The surface this binder covered was mostly one face of a helix, with an exposed tryptophan at one end, a run of charged side chains along its length and a strand beside it. It belongs to the glycine cleavage system transcriptional repressor from Metallibacterium, and the binder was a nanobody. Every structure and every effect on binding that I describe was computed, and none was measured.

Here is the target: MRSRDHAREPLLNTTAPRSGSEHYLLIQTLTPAAQSPLLALTRRVADSGCALGDARVNTLGADVSVTLLAQGAWDAVAKLETALTRMARDPDLHLVSYRSGPRQPQQHLLPYLIEVIAADRQGVLAEVLDFFAERQISIEQLGSQRYQAMQTGAEMFSAQITLGIPAELHIAALRDEFLELCDGLNLDAVMEPVKY

And here is the starting nanobody, numbered sequentially along the chain rather than by an antibody scheme: QVQLQESGGGLVQPGGSLRLSCTASESLEDFYIMGWYRQISGKERELVARISIARGDADYSDSVKGRFTITRDNTKNTVYLQMNSLKRGDTAVYYCNALIETDDIDLDIWGQGTQVTVSS

Predicted structure:
């Protein structure tokens, strides 16, 4: 016997070998803003033995989106998946998750912030995004808002865009081209390195 | 209290196949992981394969990748281990394991084991 025979006794400490690989779970929820599950989600991540990586919380209109990247050992992620399945029984909680991975190694990217302000019109954001897409510059984060100007009541659009610019690009030339585009589109814009 | 019942072990020739089953005595609702471990005579118990109950993602030891497949049927409270291309080195007692949530702590539950013998 098997006094240490695990077939008959519960173990506080699993004897399974660890895989040694980091595993990732991407989690997203949508709820009305008053029903945000942010605190519950972060608690479940911690309770499962996962570390919380990147997180994004956005209130848009009447709703809130919560996106979390959790990482941990294979079994920690499996525990988290079960906890999320239980949370998702709430019919007012829209939750999706799937196993993901680490950020792939990339070229050296320099972080830049774009701010754009313009009179609101159809397609303004797409015109800005086309410029960077044509140059294969990816968007890291984007926020945009529509509002009325305090003094005039004019409908306005603003956006804040974080880019990763490949270090081999001539950034001063890129900035000049972008600002020229914005001037031709009647957009007020700045393009600055992200400050730390 | 949760119990695990294994079945499907036996004697098989090298290159042959067996399918193990493990049935839990209750719903898998509180189960995180089920899987199979084996104990080769004279060695420590080692992971063979495990599956997340919620999503069905599987994890395999390197020694069985490509030959063994773990699946689950949550409606029958059962996980299966399909063992193909069996080798003499696969001879072992195979134990079903489950990690379950209880009120206070996570709990490992073990079956009694089923013998698999691969012999020419």
């Amino acid at each position: 016997m098997r006094s240490r025979d695990h077939a008959r006794e519960p173990l506080l400490n699993t004897t399974a070998p660890r895989s040694g690989s980091e595993h990732y779970l991407l989690i997203q929820t949508l709820t009305p803003a008053a029903q945000s599950p942010l605190l519950a989600l972060t608690r479940r991540v911690a309770d499962s033995g996962c570390a919380l990586g990147d997180a994004r919380v956005n209130t848009l209109g009447a709703d809130v989106s919560v996106t979390l990247l959790a990482q941990g050992a294979w079994d920690a992620v499996a525990k988290l998946e079960t906890a999320l399945t239980r949370m998702a029984r709430d019919p007012d909680l829209h939750l999706v998750s799937y196993r993901s991975g680490p950020r792939q190694p990339q070229q050296h990217l320099l972080p830049y912030l774009i701010e754009v302000i313009a009179a609101d019109r159809q397609g303004v954001l797409a015109e800005v995004l086309d410029f960077f897409a044509e140059r294969q510059i990816s968007i890291e984060q984007l926020g945009s808002q529509r509002y009325q100007a305090m003094q005039t009541g004019a409908e306005m659009f603003s956006a804040q865009i974080t880019l990763g610019i490949p270090a081999e690009l001539h950034i001063a030339a890129l900035r000049d081209e972008f600002l020229e585009l914005c001037d031709g589109l009647n957009l007020d814009a700045v393009m600055e390195p992200v400050k730390y | 209290q949760v119990q695990l019942q294994e079945s499907g072990g036996g004697l098989v020739q090298p290159g042959g196949s067996l399918r193990l089953s493990c049935t839990a005595s209750e719903s898998l609702e509180d189960f995180y992981i089920m899987g199979w471990y084996r104990q080769i005579s004279g060695k420590e118990r080692e992971l063979v394969a495990r599956i997340s109950i919620a999503r069905g993602d599987a994890d395999y030891s390197d020694s069985v990748k490509g030959r063994f497949t773990i699946t689950r049927d949550n409606t029958k409270n059962t996980v299966y281990l399909q063992m193909n291309s069996l080798k003499r080195g696969d001879t072992a007692v195979y134990y079903c394991n489950a990690l379950i949530e209880t009120d206070d702590i996570d709990l490992d539950i073990w079956g009694q084991g089923t013998q698999v013998t691969v012999s020419s």

At the outset, the nanobody's CDR1 lay along the helix, CDR2 gathered around the target's Trp74 and Glu81, and CDR3 offered acidic side chains to the target's Lys79 and Arg86. Each round made replacements in the incumbent, the best design up to that point.

Round one changed alanine 54 to glutamine and leucine 99 to isoleucine, and the modeling suggested looser binding. In CDR2, Ala54 had rested against the target's Glu81 and Thr82, while the binder's Leu99, in CDR3, had grazed the target's Lys79. The variant had no reliable pose. Glutamine may have needed too much room, but I could not separate the two replacements, and neither was kept.

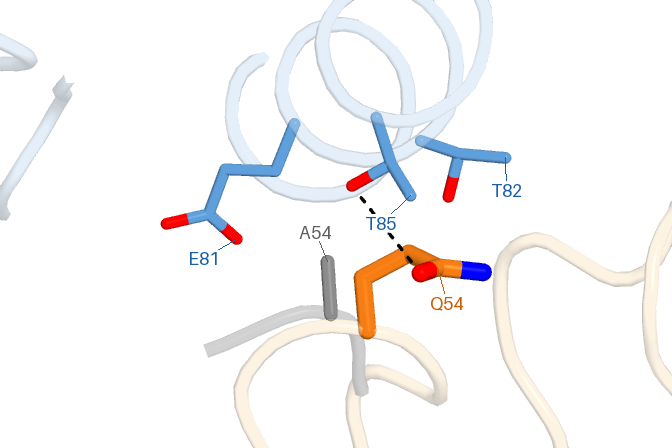
Alanine 54 to glutamine near the target's Glu81, Thr82 and Thr85, with the old side chain gray, the new one orange and target residues blue. The close-ups each come from a single predicted structure, whose polar contacts are dashed; the discussion ignores those that don't recur across predictions.

Upon changing arginine 50 to threonine in round two, the binder lost predicted affinity. This CDR2 arginine had lain against the target's Trp74, and without it the complex could not be placed with confidence. Arginine can spread its long chain and flat, charged tip over an aromatic ring, and threonine was probably too short to do that. Arg50 stayed.

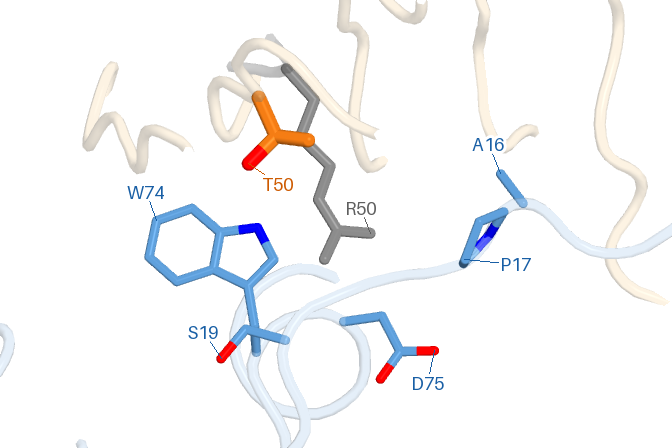
Arginine 50 to threonine, with the target's Trp74, Asp75 and the stretch around Pro17.

In round three, tyrosine 32 to asparagine decreased the computed affinity. The CDR1 tyrosine had covered the target's Lys79 and Thr82, whereas the asparagine variant gave no trustworthy pose. A small amide presumably could not supply the broad surface of a ring, and the tyrosine was retained.

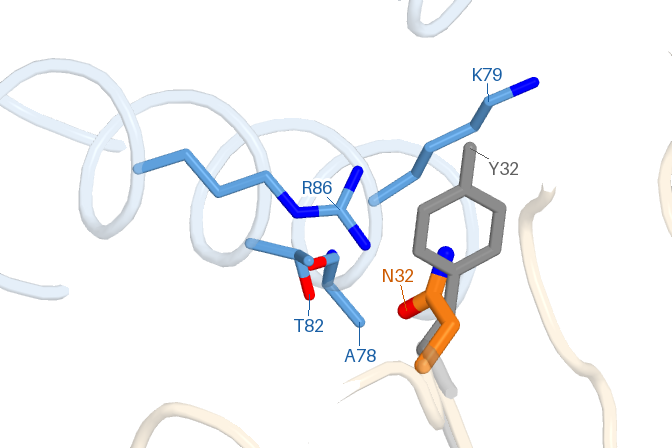
Tyrosine 32 to asparagine, with the target's Ala78, Lys79, Thr82 and Arg86.

The isoleucine 51 to valine variant of round four paralleled the incumbent in predicted binding. Either side chain at this CDR2 position only brushed the target's Trp74. The pose moved, but the missing methyl group seemed to matter little, and the starting design remained the incumbent.

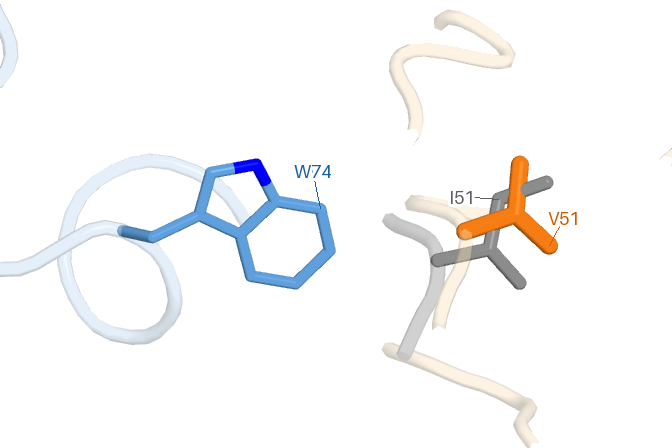
Isoleucine 51 to valine beside the target's Trp74.

Once round five had changed alanine 58 to threonine and aspartate 104 to glycine, the modeled interaction was strengthened. Position 58, in CDR2, skimmed the target's Trp74 before and after, and position 104, in CDR3, had no lasting contact in either form. The pose shifted, and the binder's Arg55 gained a contact with the target's Tyr98. The replaced residues' own contacts did not explain the gain, and I could credit neither alone. Both went forward in the new incumbent.

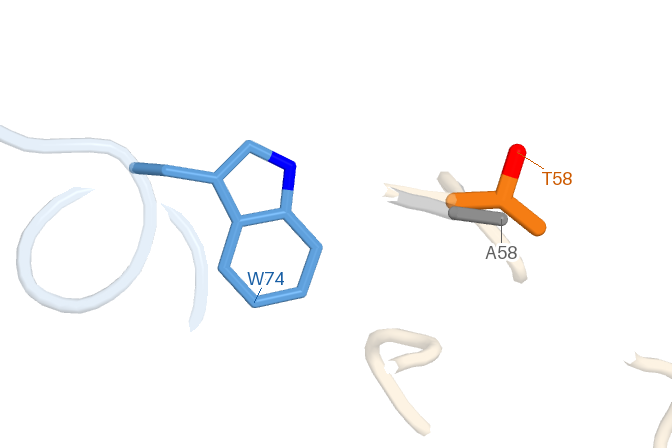
Alanine 58 to threonine beside the target's Trp74.

With serine 52 to tryptophan applied in round six, binding was predicted to fall sharply. This CDR2 serine had nestled against the target's Trp74 and Ala78 and hydrogen bonded to its Glu81. No dependable pose emerged with tryptophan. The likely reason was crowding, since a double ring was being put where a very small side chain had met the helix. The replacement was dropped.

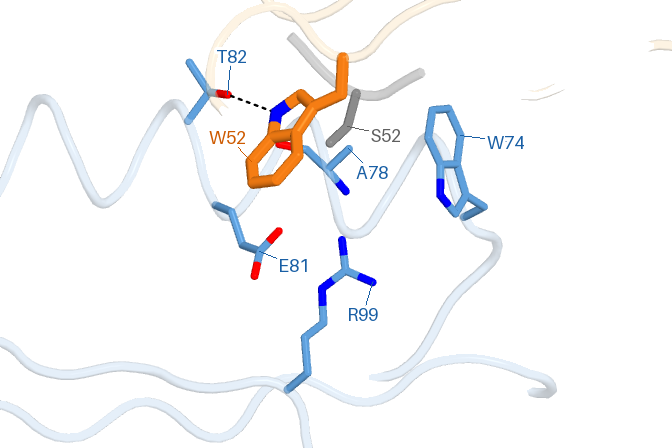
Serine 52 to tryptophan among the target's Trp74, Ala78, Glu81, Thr82 and Arg99.

Round seven changed aspartate 30 to serine and threonine 58 to isoleucine, and the modeled complex suggested about the same binding. In CDR1, a salt bridge to the target's Arg86 dwindled to a glancing touch, while position 58 still only skimmed the target's Trp74. As the pose moved, the binder's Ser52 lost its contacts with the target's Ala78 and Glu81, but its Tyr37 and Asp108 reached the target's Pro17 and Thr15, respectively. Gains may have offset losses, and the incumbent stood.

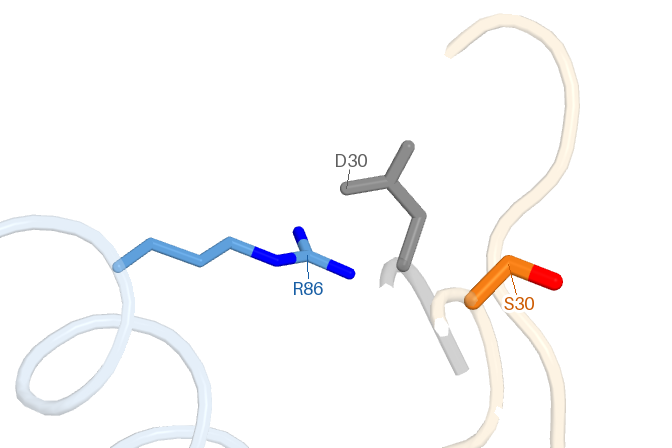
Aspartate 30 to serine near the target's Arg86.

Upon changing arginine 55 to lysine and aspartate 57 to arginine in round eight, the binder roughly retained its predicted affinity. Both sat in CDR2. Lysine kept contact with the target's Glu81, but gave up Tyr98 and a hydrogen bond to the backbone of Ser97. The binder's Asp57 had formed a salt bridge with the target's Arg99 while sitting near the like charge of Glu81. Arginine reversed that arrangement, pairing with Glu81 and facing the like charge of Arg99. This looked like an even trade, though contacts also changed in CDR1, and neither replacement was adopted.

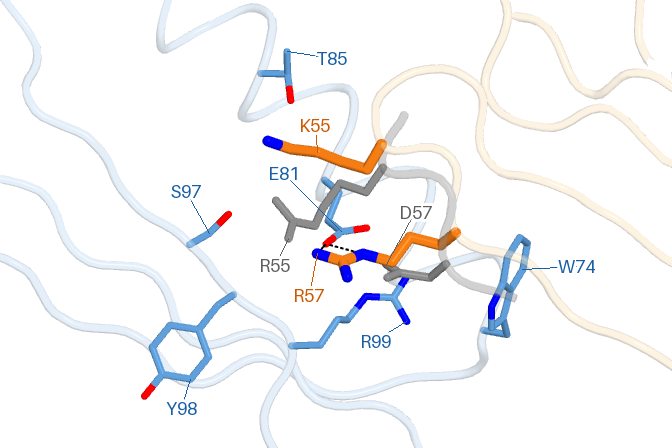
Arginine 55 to lysine and aspartate 57 to arginine, with the target's Trp74, Glu81 and Ser97 through Arg99.

In round nine, serine 52 to alanine increased the computed affinity. Alanine kept the contacts with the target's Trp74 and Ala78 and gave up the hydrogen bond to Glu81. In the shifted pose, the binder's Asp30 gained a salt bridge with the target's Arg89. Taken with the tryptophan result, this suggested that a small, nonpolar fit mattered more here than the hydrogen bond. Ala52 joined the incumbent.

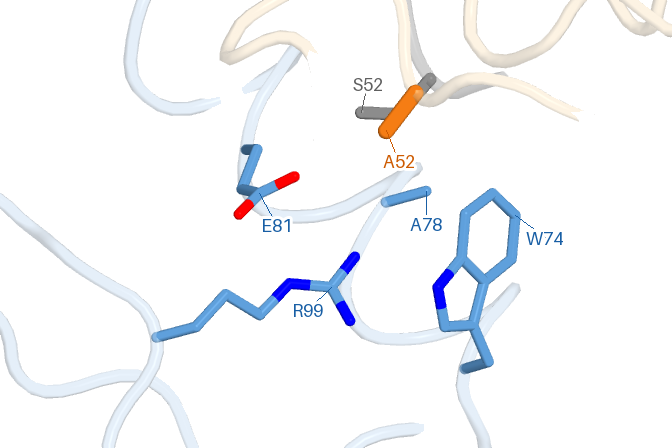
Serine 52 to alanine, with the target's Trp74, Ala78, Glu81 and Arg99.

The phenylalanine 31 to histidine variant of round ten was predicted to bind about as well as the incumbent. This CDR1 residue had hydrogen bonded through its backbone to the target's Thr82, which histidine only grazed. The binder's Asp30 lost its bridge to the target's Arg89, while its Asp57 gained a hydrogen bond to the target's Trp74. These and other rearrangements apparently balanced, and Phe31 stayed.

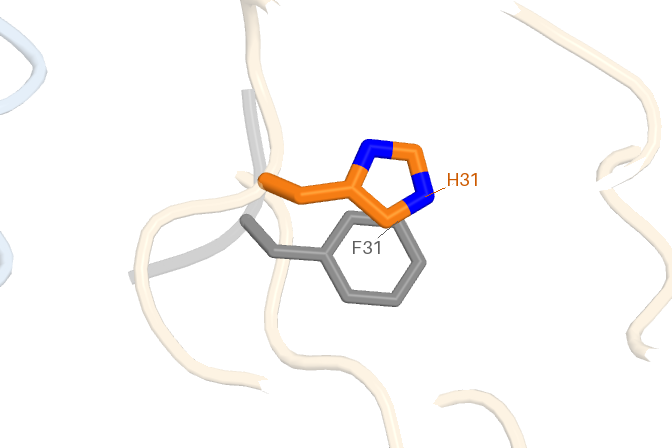
Phenylalanine 31 to histidine, with no target residue near enough to draw.

Once round eleven had changed isoleucine 33 to leucine and aspartate 59 to valine, the modeled interaction was severely undermined. Ile33, in CDR1, had fitted against the target's Trp74, Asp75 and Ala78, and Asp59, in CDR2, had also leaned on that tryptophan. The variant could not be placed reliably. Disturbing two neighbors of the same ring may have spoiled the fit, though either replacement could have been responsible. Both were discarded.

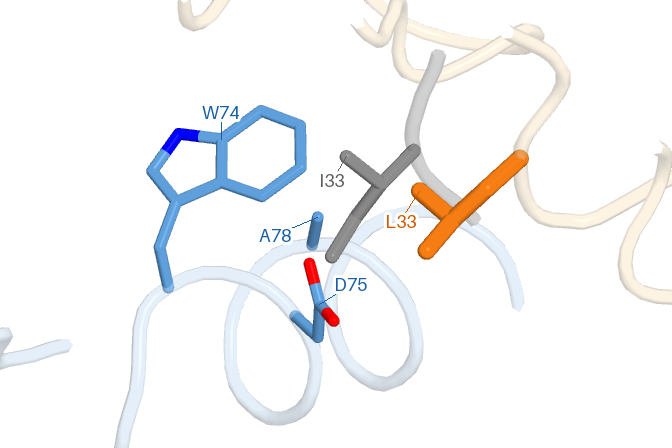
Isoleucine 33 to leucine, with the target's Trp74, Asp75 and Ala78.

With aspartate 106 to phenylalanine applied in round twelve, predicted binding was reduced. The CDR3 aspartate had formed a salt bridge with the target's Lys79. Phenylalanine still lay against the lysine but could not answer its charge. The pose also shifted, costing the binder's Asp30 its bridges to the target's Arg86 and Arg89. New contacts from the binder's Tyr32 and Tyr37 apparently did not compensate, and Asp106 remained.

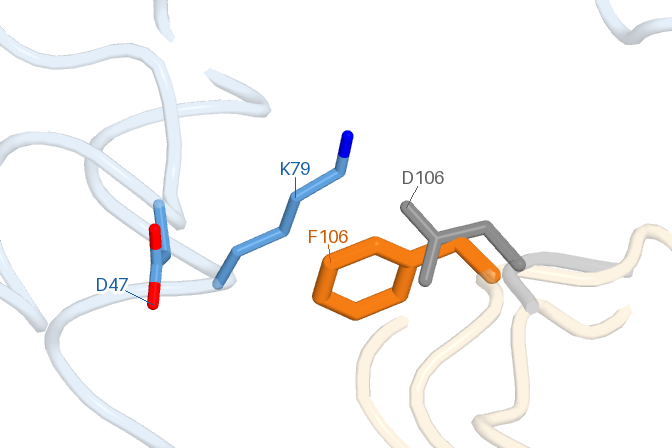
Aspartate 106 to phenylalanine, with the target's Lys79 and Asp47.

Round thirteen changed isoleucine 109 to valine, and the modeled complex suggested essentially unchanged binding. Neither residue at this CDR3 position held a consistent contact with the target, which probably explained the indifference, although the pose moved. The incumbent was left as it was.

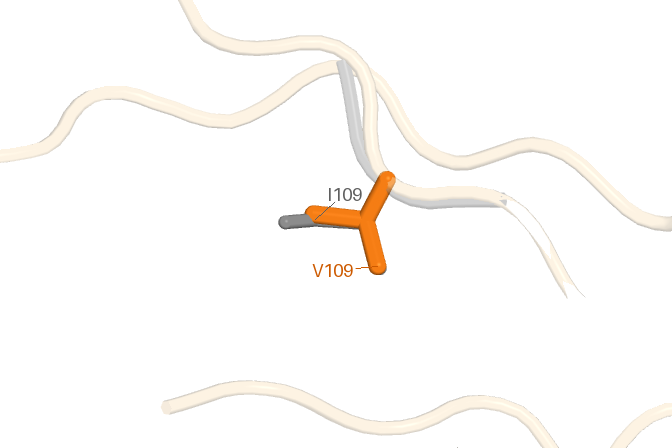
Isoleucine 109 to valine, with the old binder laid onto the new pose and no target residue near enough to draw.

Upon changing aspartate 106 to proline in round fourteen, the binder lost predicted affinity. The salt bridge to the target's Lys79 disappeared, and in the shifted pose proline made no lasting contact. Two very different uncharged residues had now lost ground here, so I inferred that the negative charge mattered. The aspartate was kept.

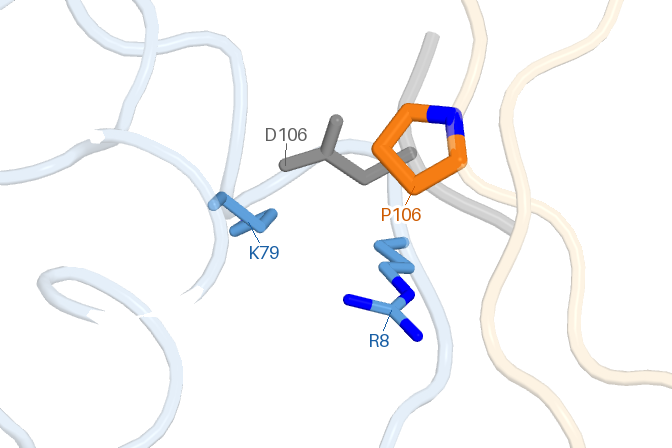
Aspartate 106 to proline, with the target's Lys79 and Arg8.

In round fifteen, arginine 55 to serine increased the computed affinity. Arginine had touched the target's Glu81 and Tyr98 and hydrogen bonded to the backbone of Ser97. Serine gave up the strand but stayed against Glu81 and hydrogen bonded to it. With the pose adjusted, the binder's Asp57 was no longer close to that glutamate's like charge and gained a hydrogen bond to the target's Trp74. A short polar side chain may have let CDR2 settle more comfortably, and Ser55 was carried forward.

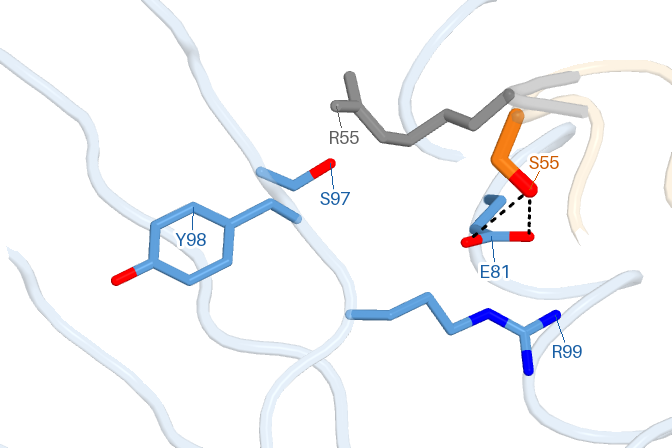
Arginine 55 to serine, with the target's Glu81, Ser97, Tyr98 and Arg99.

That variant was the best overall, differing from the start by Ala52, Ser55, Thr58 and Gly104. It was predicted to bind far better than the starting nanobody, with a confidently modeled interface.

Here is its sequence: QVQLQESGGGLVQPGGSLRLSCTASESLEDFYIMGWYRQISGKERELVARIAIASGDTDYSDSVKGRFTITRDNTKNTVYLQMNSLKRGDTAVYYCNALIETDGIDLDIWGQGTQVTVSS

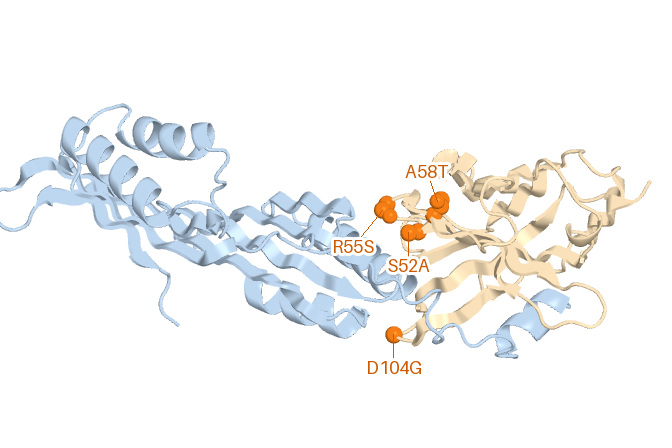
The final complex, with the target pale blue, the binder pale orange and side chains that differ from the start as orange spheres.

So what did this target want? The predictions favored close cover of its Trp74 and the adjoining helix, supplied by the binder's long Arg50, aromatic Tyr32 and small, nonpolar Ala52. The binder's Ile33, Ala54 and Asp59 belonged to the same patch, although they were only ever replaced alongside another residue. Facing the target's Glu81, a short hydrogen bonding side chain was preferred at binder position 55.

Around that center, the favored design met the target's positive charges with acids. The best support was for the binder's Asp106 opposite the target's Lys79. The binder's Glu29, Asp30 and Glu101 served the target's Arg86 and Arg89, its Asp57 paired with Arg99, and its Asp59 with Arg18, though positions 30 and 57 tolerated change in paired replacements. The predictions argued against bulk at binder position 52, shrinking the side chains at 32 or 50, replacing 33 and 59 together, and removing the charge at 106.